Client: Which surface of this cyanobacterial transcriptional regulator does the nanobody cover?

Consultant: A mostly helical face, with a hydrophobic patch bordered by acidic side chains. The structures and effects we discuss are computational predictions, judged at the interface, with nothing measured.

Client: The target sequence is: MKEMKMPTSDSYRESLIESLKDAEHAGGFIGAILEEKDPEPALLRNAIRKVIEARIRMNALSESAKEHHEKLDKMLTESGGSEIYCLVELLEALGFKLEITVADPEWSADSESTDFGESELSPEPANL

The starting nanobody, numbered sequentially rather than by an antibody scheme, is: EVQLVESGGGLVQAGGSLRLSCVASGIEKFTDATAWYRQPPGNERDWVATIIKYEGLLADSVKGRFTVSRDNAKNTLYLQMNSLEPEDTATYYCWDYPKKIWGQGTLVTVSS

Here is the predicted structure of the unmutated complex.
């Protein structure tokens, strides 16, 4: 009989947020949310909150991203992002597809490392 | 009116393989953000895999044994399960994140 140490159910409790730590998955997730044809009012706001939570858990949310998120979250709470969805629908009707991709590799690598200015106690930045 | 229907579950011996399917009915297509979950008897639902567009991420417990895929022409999600272990016994569900709908589940039982 083979003994296998499996993760507990607790290790998967926040599974969506864990998968959103992958930057390409996070972008694709937001893209899929924007392609929903009949979004419930809070869909986009909640999706963005999960992506932000993933970045917080990675200690990879910049102050700029935090400030932009706070501003957007308030707007999405009020409107659900109706203007954003209208834009996506127009783009699709024109024959375009909105895609969200990982930006400049250096910017993406920086967002995976420890804090940009407070890493004097961090002897080795992530090398991946 | 969209329903997700899983199929392919059953009884299998340890070391065996199964392929689960999830079909969306009601003329709606799956979104690009979908997942497989499982619920072992008496436990909470555990994440198994996320499929965003064409890329899958798998839980550590199944990495290397399971794979995920989608067939857009058939509007179907797949979970290929290899090297099954008794700890994989669970009801397996598919999920569509933007639509917030679950399937009814398909039971997988892995005997020692």
């Amino acid at each position: 009989m083979k003994e296998m140490k499996m993760p507990t159910s607790d290790s998967y409790r926040e599974s969506l947020i864990e998968s959103l730590k992958d930057a390409e998955h996070a972008g694709g997730f937001i893209g899929a949310i924007l392609e929903e044809k009949d979004p419930e009012p809070a869909l986009l706001r909640n999706a963005i909150r999960k992506v932000i939570e993933a970045r917080i858990r990675m200690n990879a949310l910049s102050e700029s991203a935090k400030e932009h998120h706070e501003k957007l979250d308030k707007m999405l709470t009020e409107s659900g992002g109706s203007e954003i969805y209208c834009l996506v629908e127009l783009l699709e009707a024109l024959g375009f597809k909105l895609e969200i991709t990982v930006a400049d590799p250096e910017w993406s690598a920086d967002s995976e490392s420890t804090d940009f200015g407070e890493s004097e106690l961090s002897p080795e930045p992530a090398n991946l | 009116e969209v329903q997700l229907v899983e199929s392919g579950g059953g009884l299998v011996q340890a070391g065996g393989s199964l392929r689960l399917s999830c079909v969306a009915s009601g003329i709606e297509k799956f979104t690009d953000a979908t997942a497989w979950y499982r619920q072992p008897p008496g436990n909470e639902r555990d994440w198994v895999a996320t499929i965003i567009k064409y890329e899958g991420l798998l839980a550590d417990s199944v990495k290397g044994r399971f794979t995920v895929s989608r067939d857009n022409a058939k509007n179907t999600l797949y979970l290929q399960m290899n090297s099954l272990e008794p700890e994989d016994t669970a009801t397996y569900y598919c999920w569509d994140y933007p639509k917030k709908i679950w399937g009814q589940g398909t039971l997988v039982t892995v005997s020692s």

What happens with K53R and E55K in CDR2, plus P98S in CDR3?

Consultant: That candidate is expected to be a weaker binder than the start, our reference. Originally, binder Lys53 grazes target Gly28 and Glu99, Glu55 sits near the like-charged Asp22 and Glu24, and Pro98 rests on Ile33. Relieving that repulsion sounds helpful, but the candidate has no reliable pose, and no single swap can be blamed.

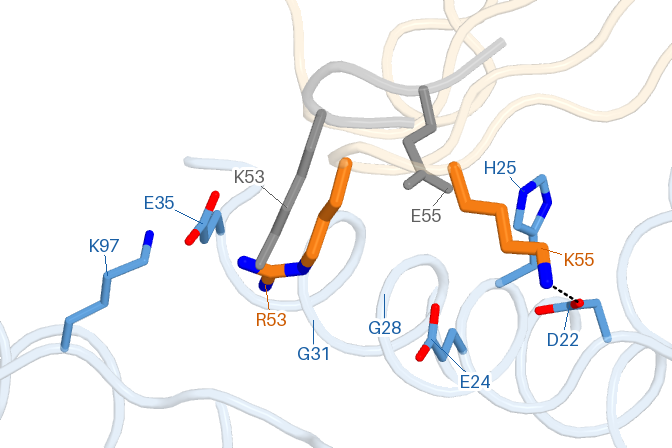
E55K and K53R near target Asp22, Glu24 and Gly28, with old side chains gray, new ones orange and target residues blue. Throughout, dashed lines are the polar contacts of just the one model drawn; some don't hold up in repeat predictions, and the text doesn't count them.

Client: And A33L in CDR1 with K53R?

Consultant: This too is expected to be a weaker binder. Binder Ala33 lies against target Phe29, and leucine offers more hydrophobic surface, but the placement is too uncertain to say what either new side chain touches.

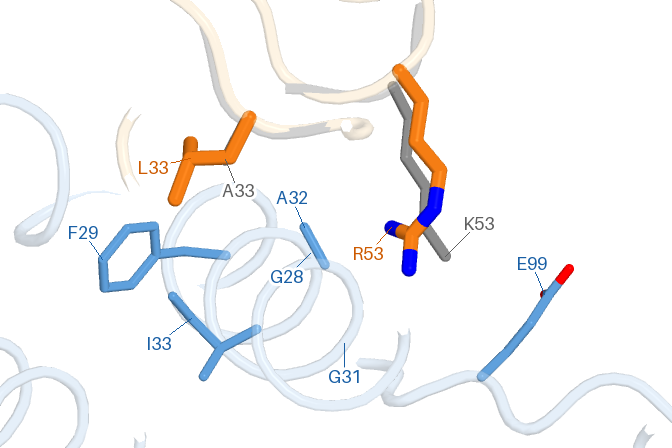
K53R and A33L laid onto the reference pose, near target Gly28, Phe29 and Ala32.

Client: What about P98K alone?

Consultant: Expect a weaker binder. A flexible, charged chain replaces the proline ring that meets target Ile33. Losing that rigid nonpolar contact may matter, though no dependable pose emerges.

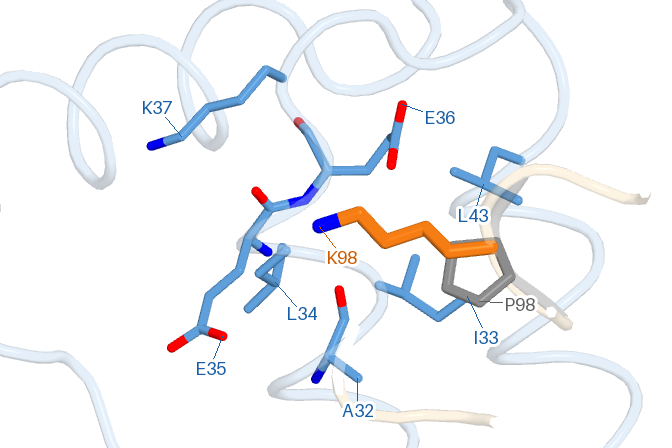
P98K laid onto the reference pose, near target Ile33 and Glu36.

Client: Suppose A33L and K53R come with L57F in CDR2?

Consultant: The trio is expected to be a much stronger binder, and becomes the reference. The pose shifts. Binder Leu33 reaches target Ala32 and Ile33 as well as Phe29, and Arg53 forms a salt bridge with Glu35, despite the like-charged Lys97 nearby. Phe57 lies against Glu24 and His25, where leucine met Ser19 and His25.

Binder Trp47 gains contacts with target Ser19 and His25 and a backbone hydrogen bond to Ser15, while Ile52 leaves His25 and Phe29, and Pro98 leaves Ile33. Since the other two swaps fell short by themselves, L57F makes the difference in this combination, perhaps because its flat ring settles the new pose.

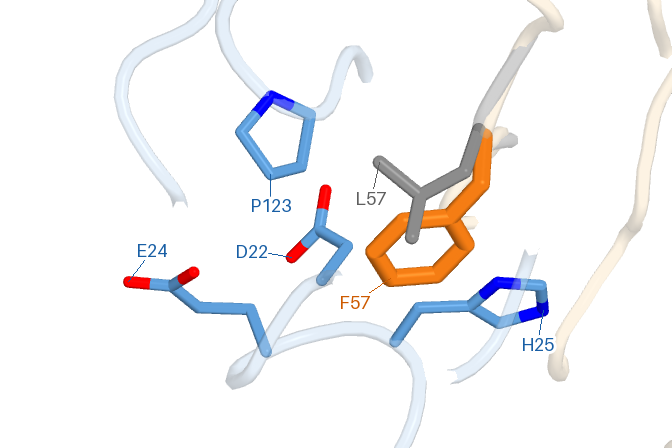
L57F near target Glu24 and His25, with the old binder laid onto the new pose.

Client: How about L33N, with I52R and R53N in CDR2?

Consultant: They are expected to give a much weaker binder, with no trustworthy pose. Plausibly, polar Asn33 suits the target's hydrophobic patch poorly, Arg52 is too bulky where isoleucine met Gly28, and neutral Asn53 cannot keep the salt bridge to Glu35. Their shares cannot be separated.

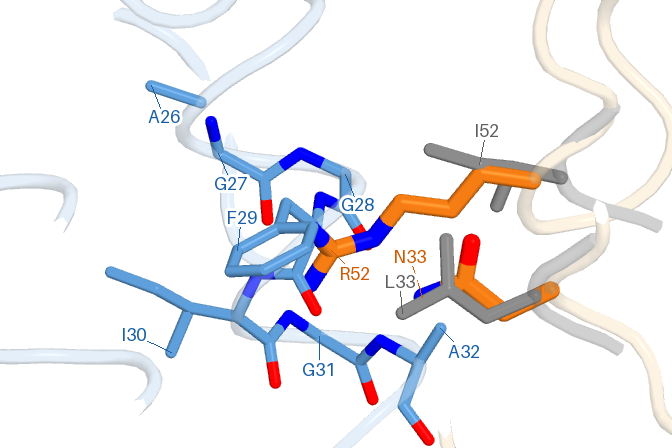
I52R and L33N laid onto the reference pose, near target Gly28, Phe29 and Ala32.

Client: What does K99N do in CDR3?

Consultant: It is expected to make a weaker binder. Neither side chain holds a steady target contact here, so the contacts leave this unexplained.

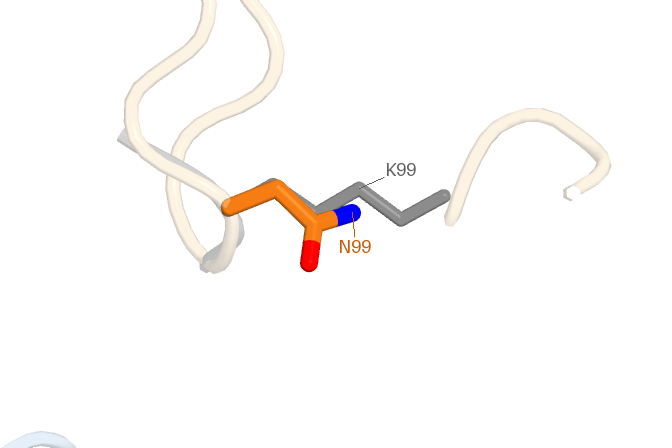
K99N, with no target residue close enough to be drawn.

Client: And R53E, F57E and P98N together?

Consultant: A much weaker binder is expected. The candidate gives up the arginine paired with target Glu35, the ring against Glu24 and His25, and the proline now resting on Glu36. Two new acids could be repelled by this acidic border, but without a credible pose that remains an inference.

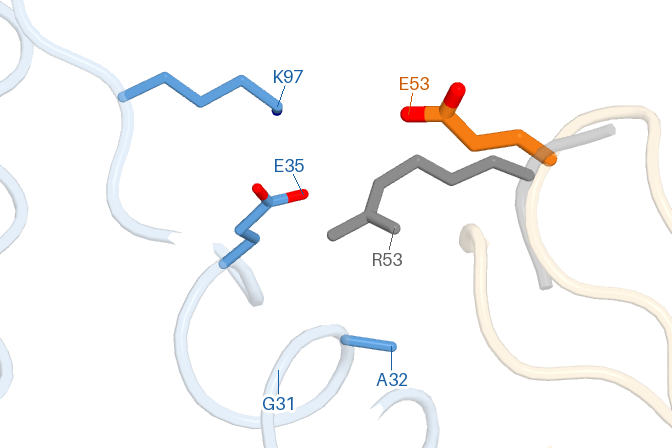
R53E laid onto the reference pose, near target Glu35 and Lys97.

Client: What of F57Y with Y97N in CDR3?

Consultant: That pair is expected to produce a much weaker binder. Binder Tyr57 keeps phenylalanine's contacts. Tyr97, however, spans target Leu16, Phe29, Ile33 and Leu43 and hydrogen bonds to Lys50, whereas the small Asn97 touches only Phe29. Uncovering that patch is the likelier cause, though neither swap appears alone.

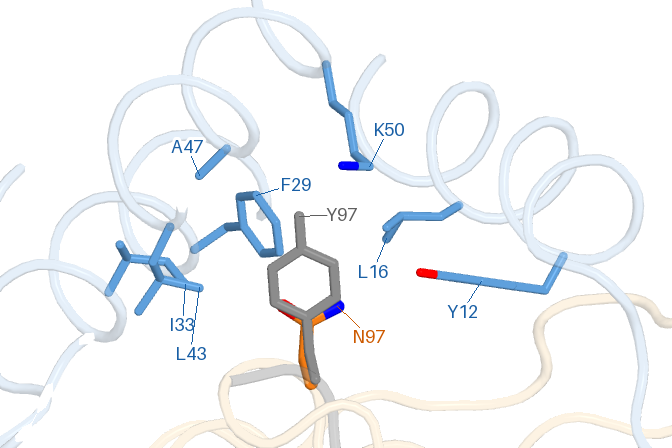
Y97N among target Leu16, Phe29, Ile33, Leu43 and Lys50.

Client: How does L33I compare?

Consultant: It is expected to be a much weaker binder. Isoleucine still meets target Phe29, Ala32 and Ile33, and binder Ile52 regains Phe29, but binder Thr50 loses its hydrogen bond to His25. Branching closer to the backbone may disturb the fit, although these small contact changes hardly explain so large a drop.

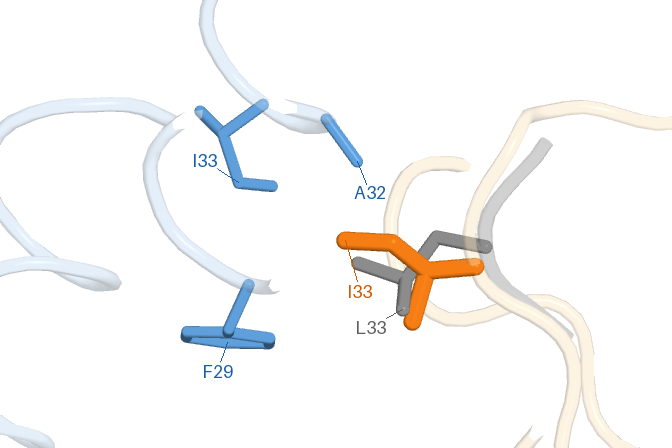
L33I against target Phe29, Ala32 and Ile33.

Client: And L58W in CDR2?

Consultant: Predicted binding is about unchanged, so the reference stays. Neither residue engages the target steadily, and the larger ring apparently finds nothing to cover.

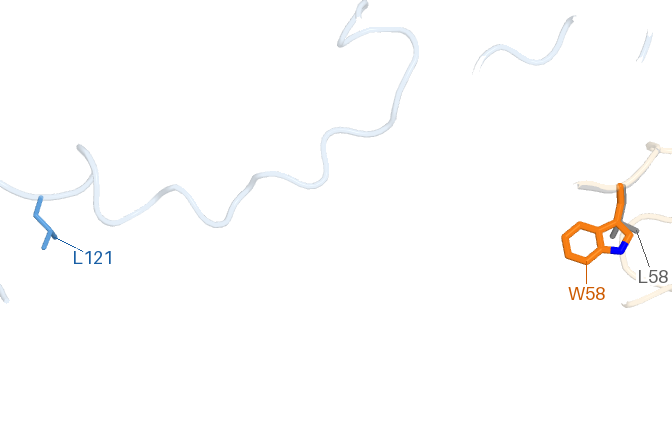
L58W near target Leu121.

Client: What about P98I?

Consultant: It is expected to be a comparable binder, and is not kept. Isoleucine rests on target Glu36 as proline does. The pose shifts, giving binder Lys100 a salt bridge to Glu40 while Tyr97 loses Ile33, Leu43 and its hydrogen bond to Lys50. The gain and losses may cancel.

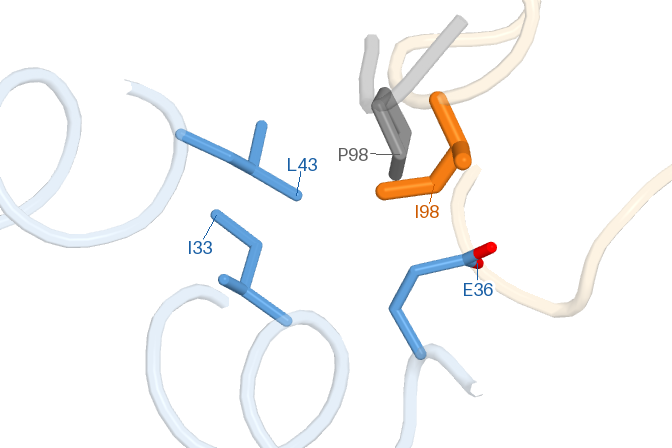
P98I near target Ile33, Glu36 and Leu43.

Client: How does K100D fare in CDR3?

Consultant: This candidate is expected to be a stronger binder and takes over as the reference. Binder Lys100 only brushes target Leu43, and aspartate has no steady contact. Binder Trp95 newly meets target Leu16, so the benefit may be indirect, with the loop seating better.

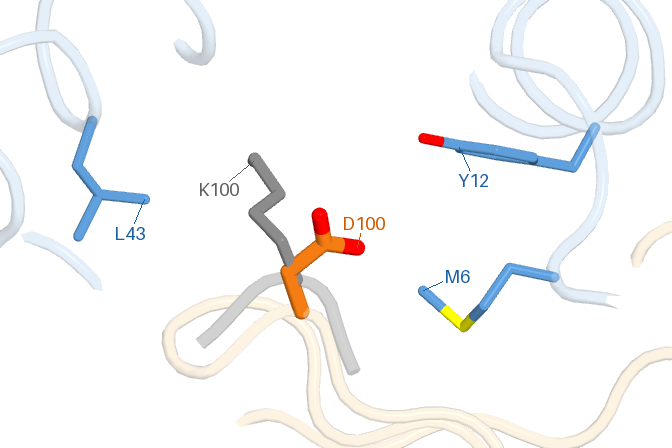
K100D near target Met6, Tyr12 and Leu43.

Client: And P98S by itself?

Consultant: Here a weaker binder is expected. Binder Pro98 now touches both target Glu36 and Leu43, while serine keeps only Glu36 and the pose shifts. A small polar side chain probably covers this nonpolar edge less well.

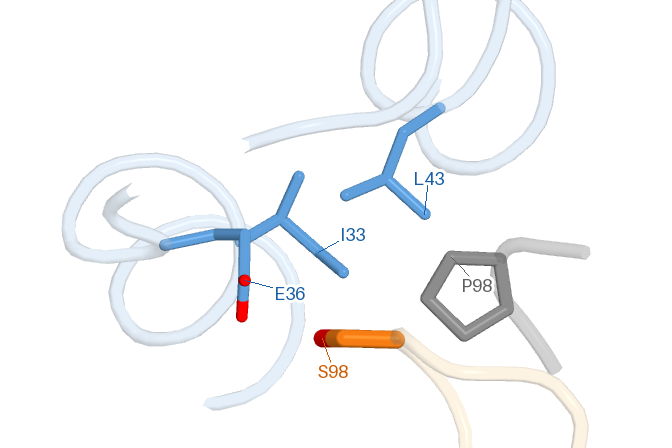
P98S near target Ile33, Glu36 and Leu43.

Client: What if K29E in CDR1 accompanies P98S?

Consultant: That is also expected to be a weaker binder than the reference. Binder position 29 has no lasting target contact with either charge, and Ser98 again misses target Leu43, consistent with P98S alone.

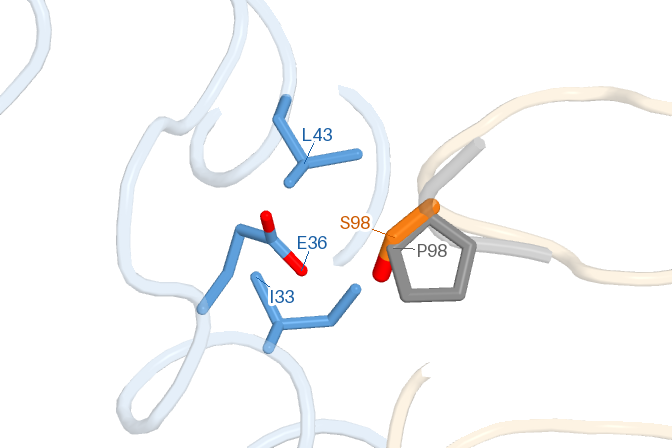
P98S from the paired swap, beside target Ile33, Glu36 and Leu43.

Client: What about T31S and D32Y in CDR1?

Consultant: Together they are expected to make a stronger binder, our new reference. Binder Ser31 hydrogen bonds to target Glu36, which threonine only skimmed. Tyr32 lies against Glu35, replacing an aspartate of like charge, and binder Lys99 gains a salt bridge to Glu36. Both swaps seem to suit the acidic border, so neither takes sole credit.

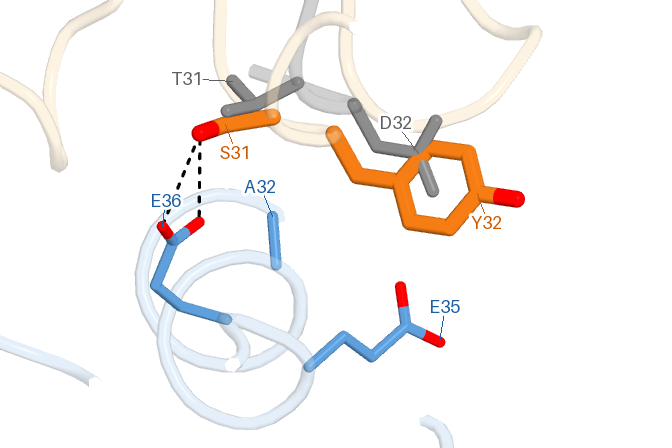
D32Y and T31S near target Ala32, Glu35 and Glu36.

Client: And S31R, L33F and R53E?

Consultant: The result is expected to be a much weaker binder. The pose shifts, and binder Arg31 sits near the like-charged target Lys37, losing serine's hydrogen bond. Phe33 meets Leu16, His25 and Phe29 but abandons Ala32 and Ile33. Glu53 pairs with target Lys97 yet faces Glu35's negative charge. Binder Tyr37 and Tyr97 gain contacts, while Arg45 loses target Tyr12. Mismatched charge and extra bulk could both contribute.

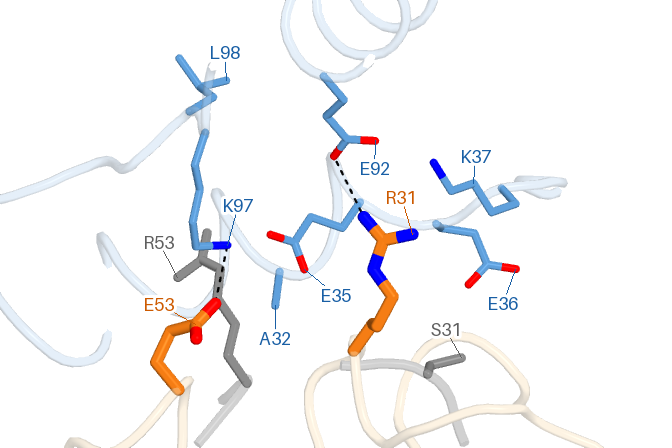
R53E and S31R near target Glu35, Glu36, Lys37 and Lys97.

Client: Which design is best overall?

Consultant: The one carrying T31S, D32Y, A33L, K53R, L57F and K100D. It has a confidently predicted interface and is expected to be a much stronger binder than the start.

Its sequence is: EVQLVESGGGLVQAGGSLRLSCVASGIEKFSYLTAWYRQPPGNERDWVATIIRYEGFLADSVKGRFTVSRDNAKNTLYLQMNSLEPEDTATYYCWDYPKDIWGQGTLVTVSS

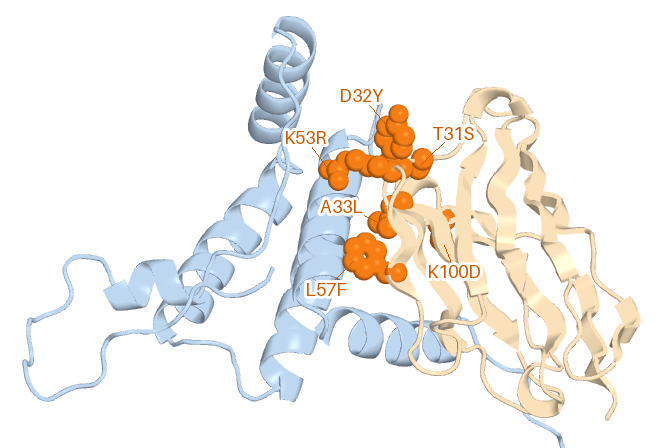
The final complex, target pale blue and binder pale orange, with side chains that differ from the start as orange spheres.

Client: So what does this target want from a binder?

Consultant: The predictions favor well-fitted cover for its hydrophobic patch: binder Leu33 on target Phe29, Ala32 and Ile33, and Tyr97 across Leu16, Phe29, Ile33 and Leu43, with its hydroxyl reaching Lys50. Around target His25, they favor an aromatic ring at binder position 57, alongside Trp47 and the hydrogen bond from Thr50. Binder Trp95 and framework residues cover target Tyr12.

At target Glu35 and Glu36, they favor positive or neutral partners: binder Arg53 and Lys99 for salt bridges, Ser31 for a hydrogen bond, and Tyr32 for packing. Binder position 98 does best with a nonpolar side chain, and Asp100 seems to help indirectly.

They argue against isoleucine at binder position 33, serine or lysine at 98, and asparagine at 99. Less certainly, since these come only in combinations, avoid shrinking Tyr97, putting acids at 53 or 57, or placing arginine at 31, near target Lys37.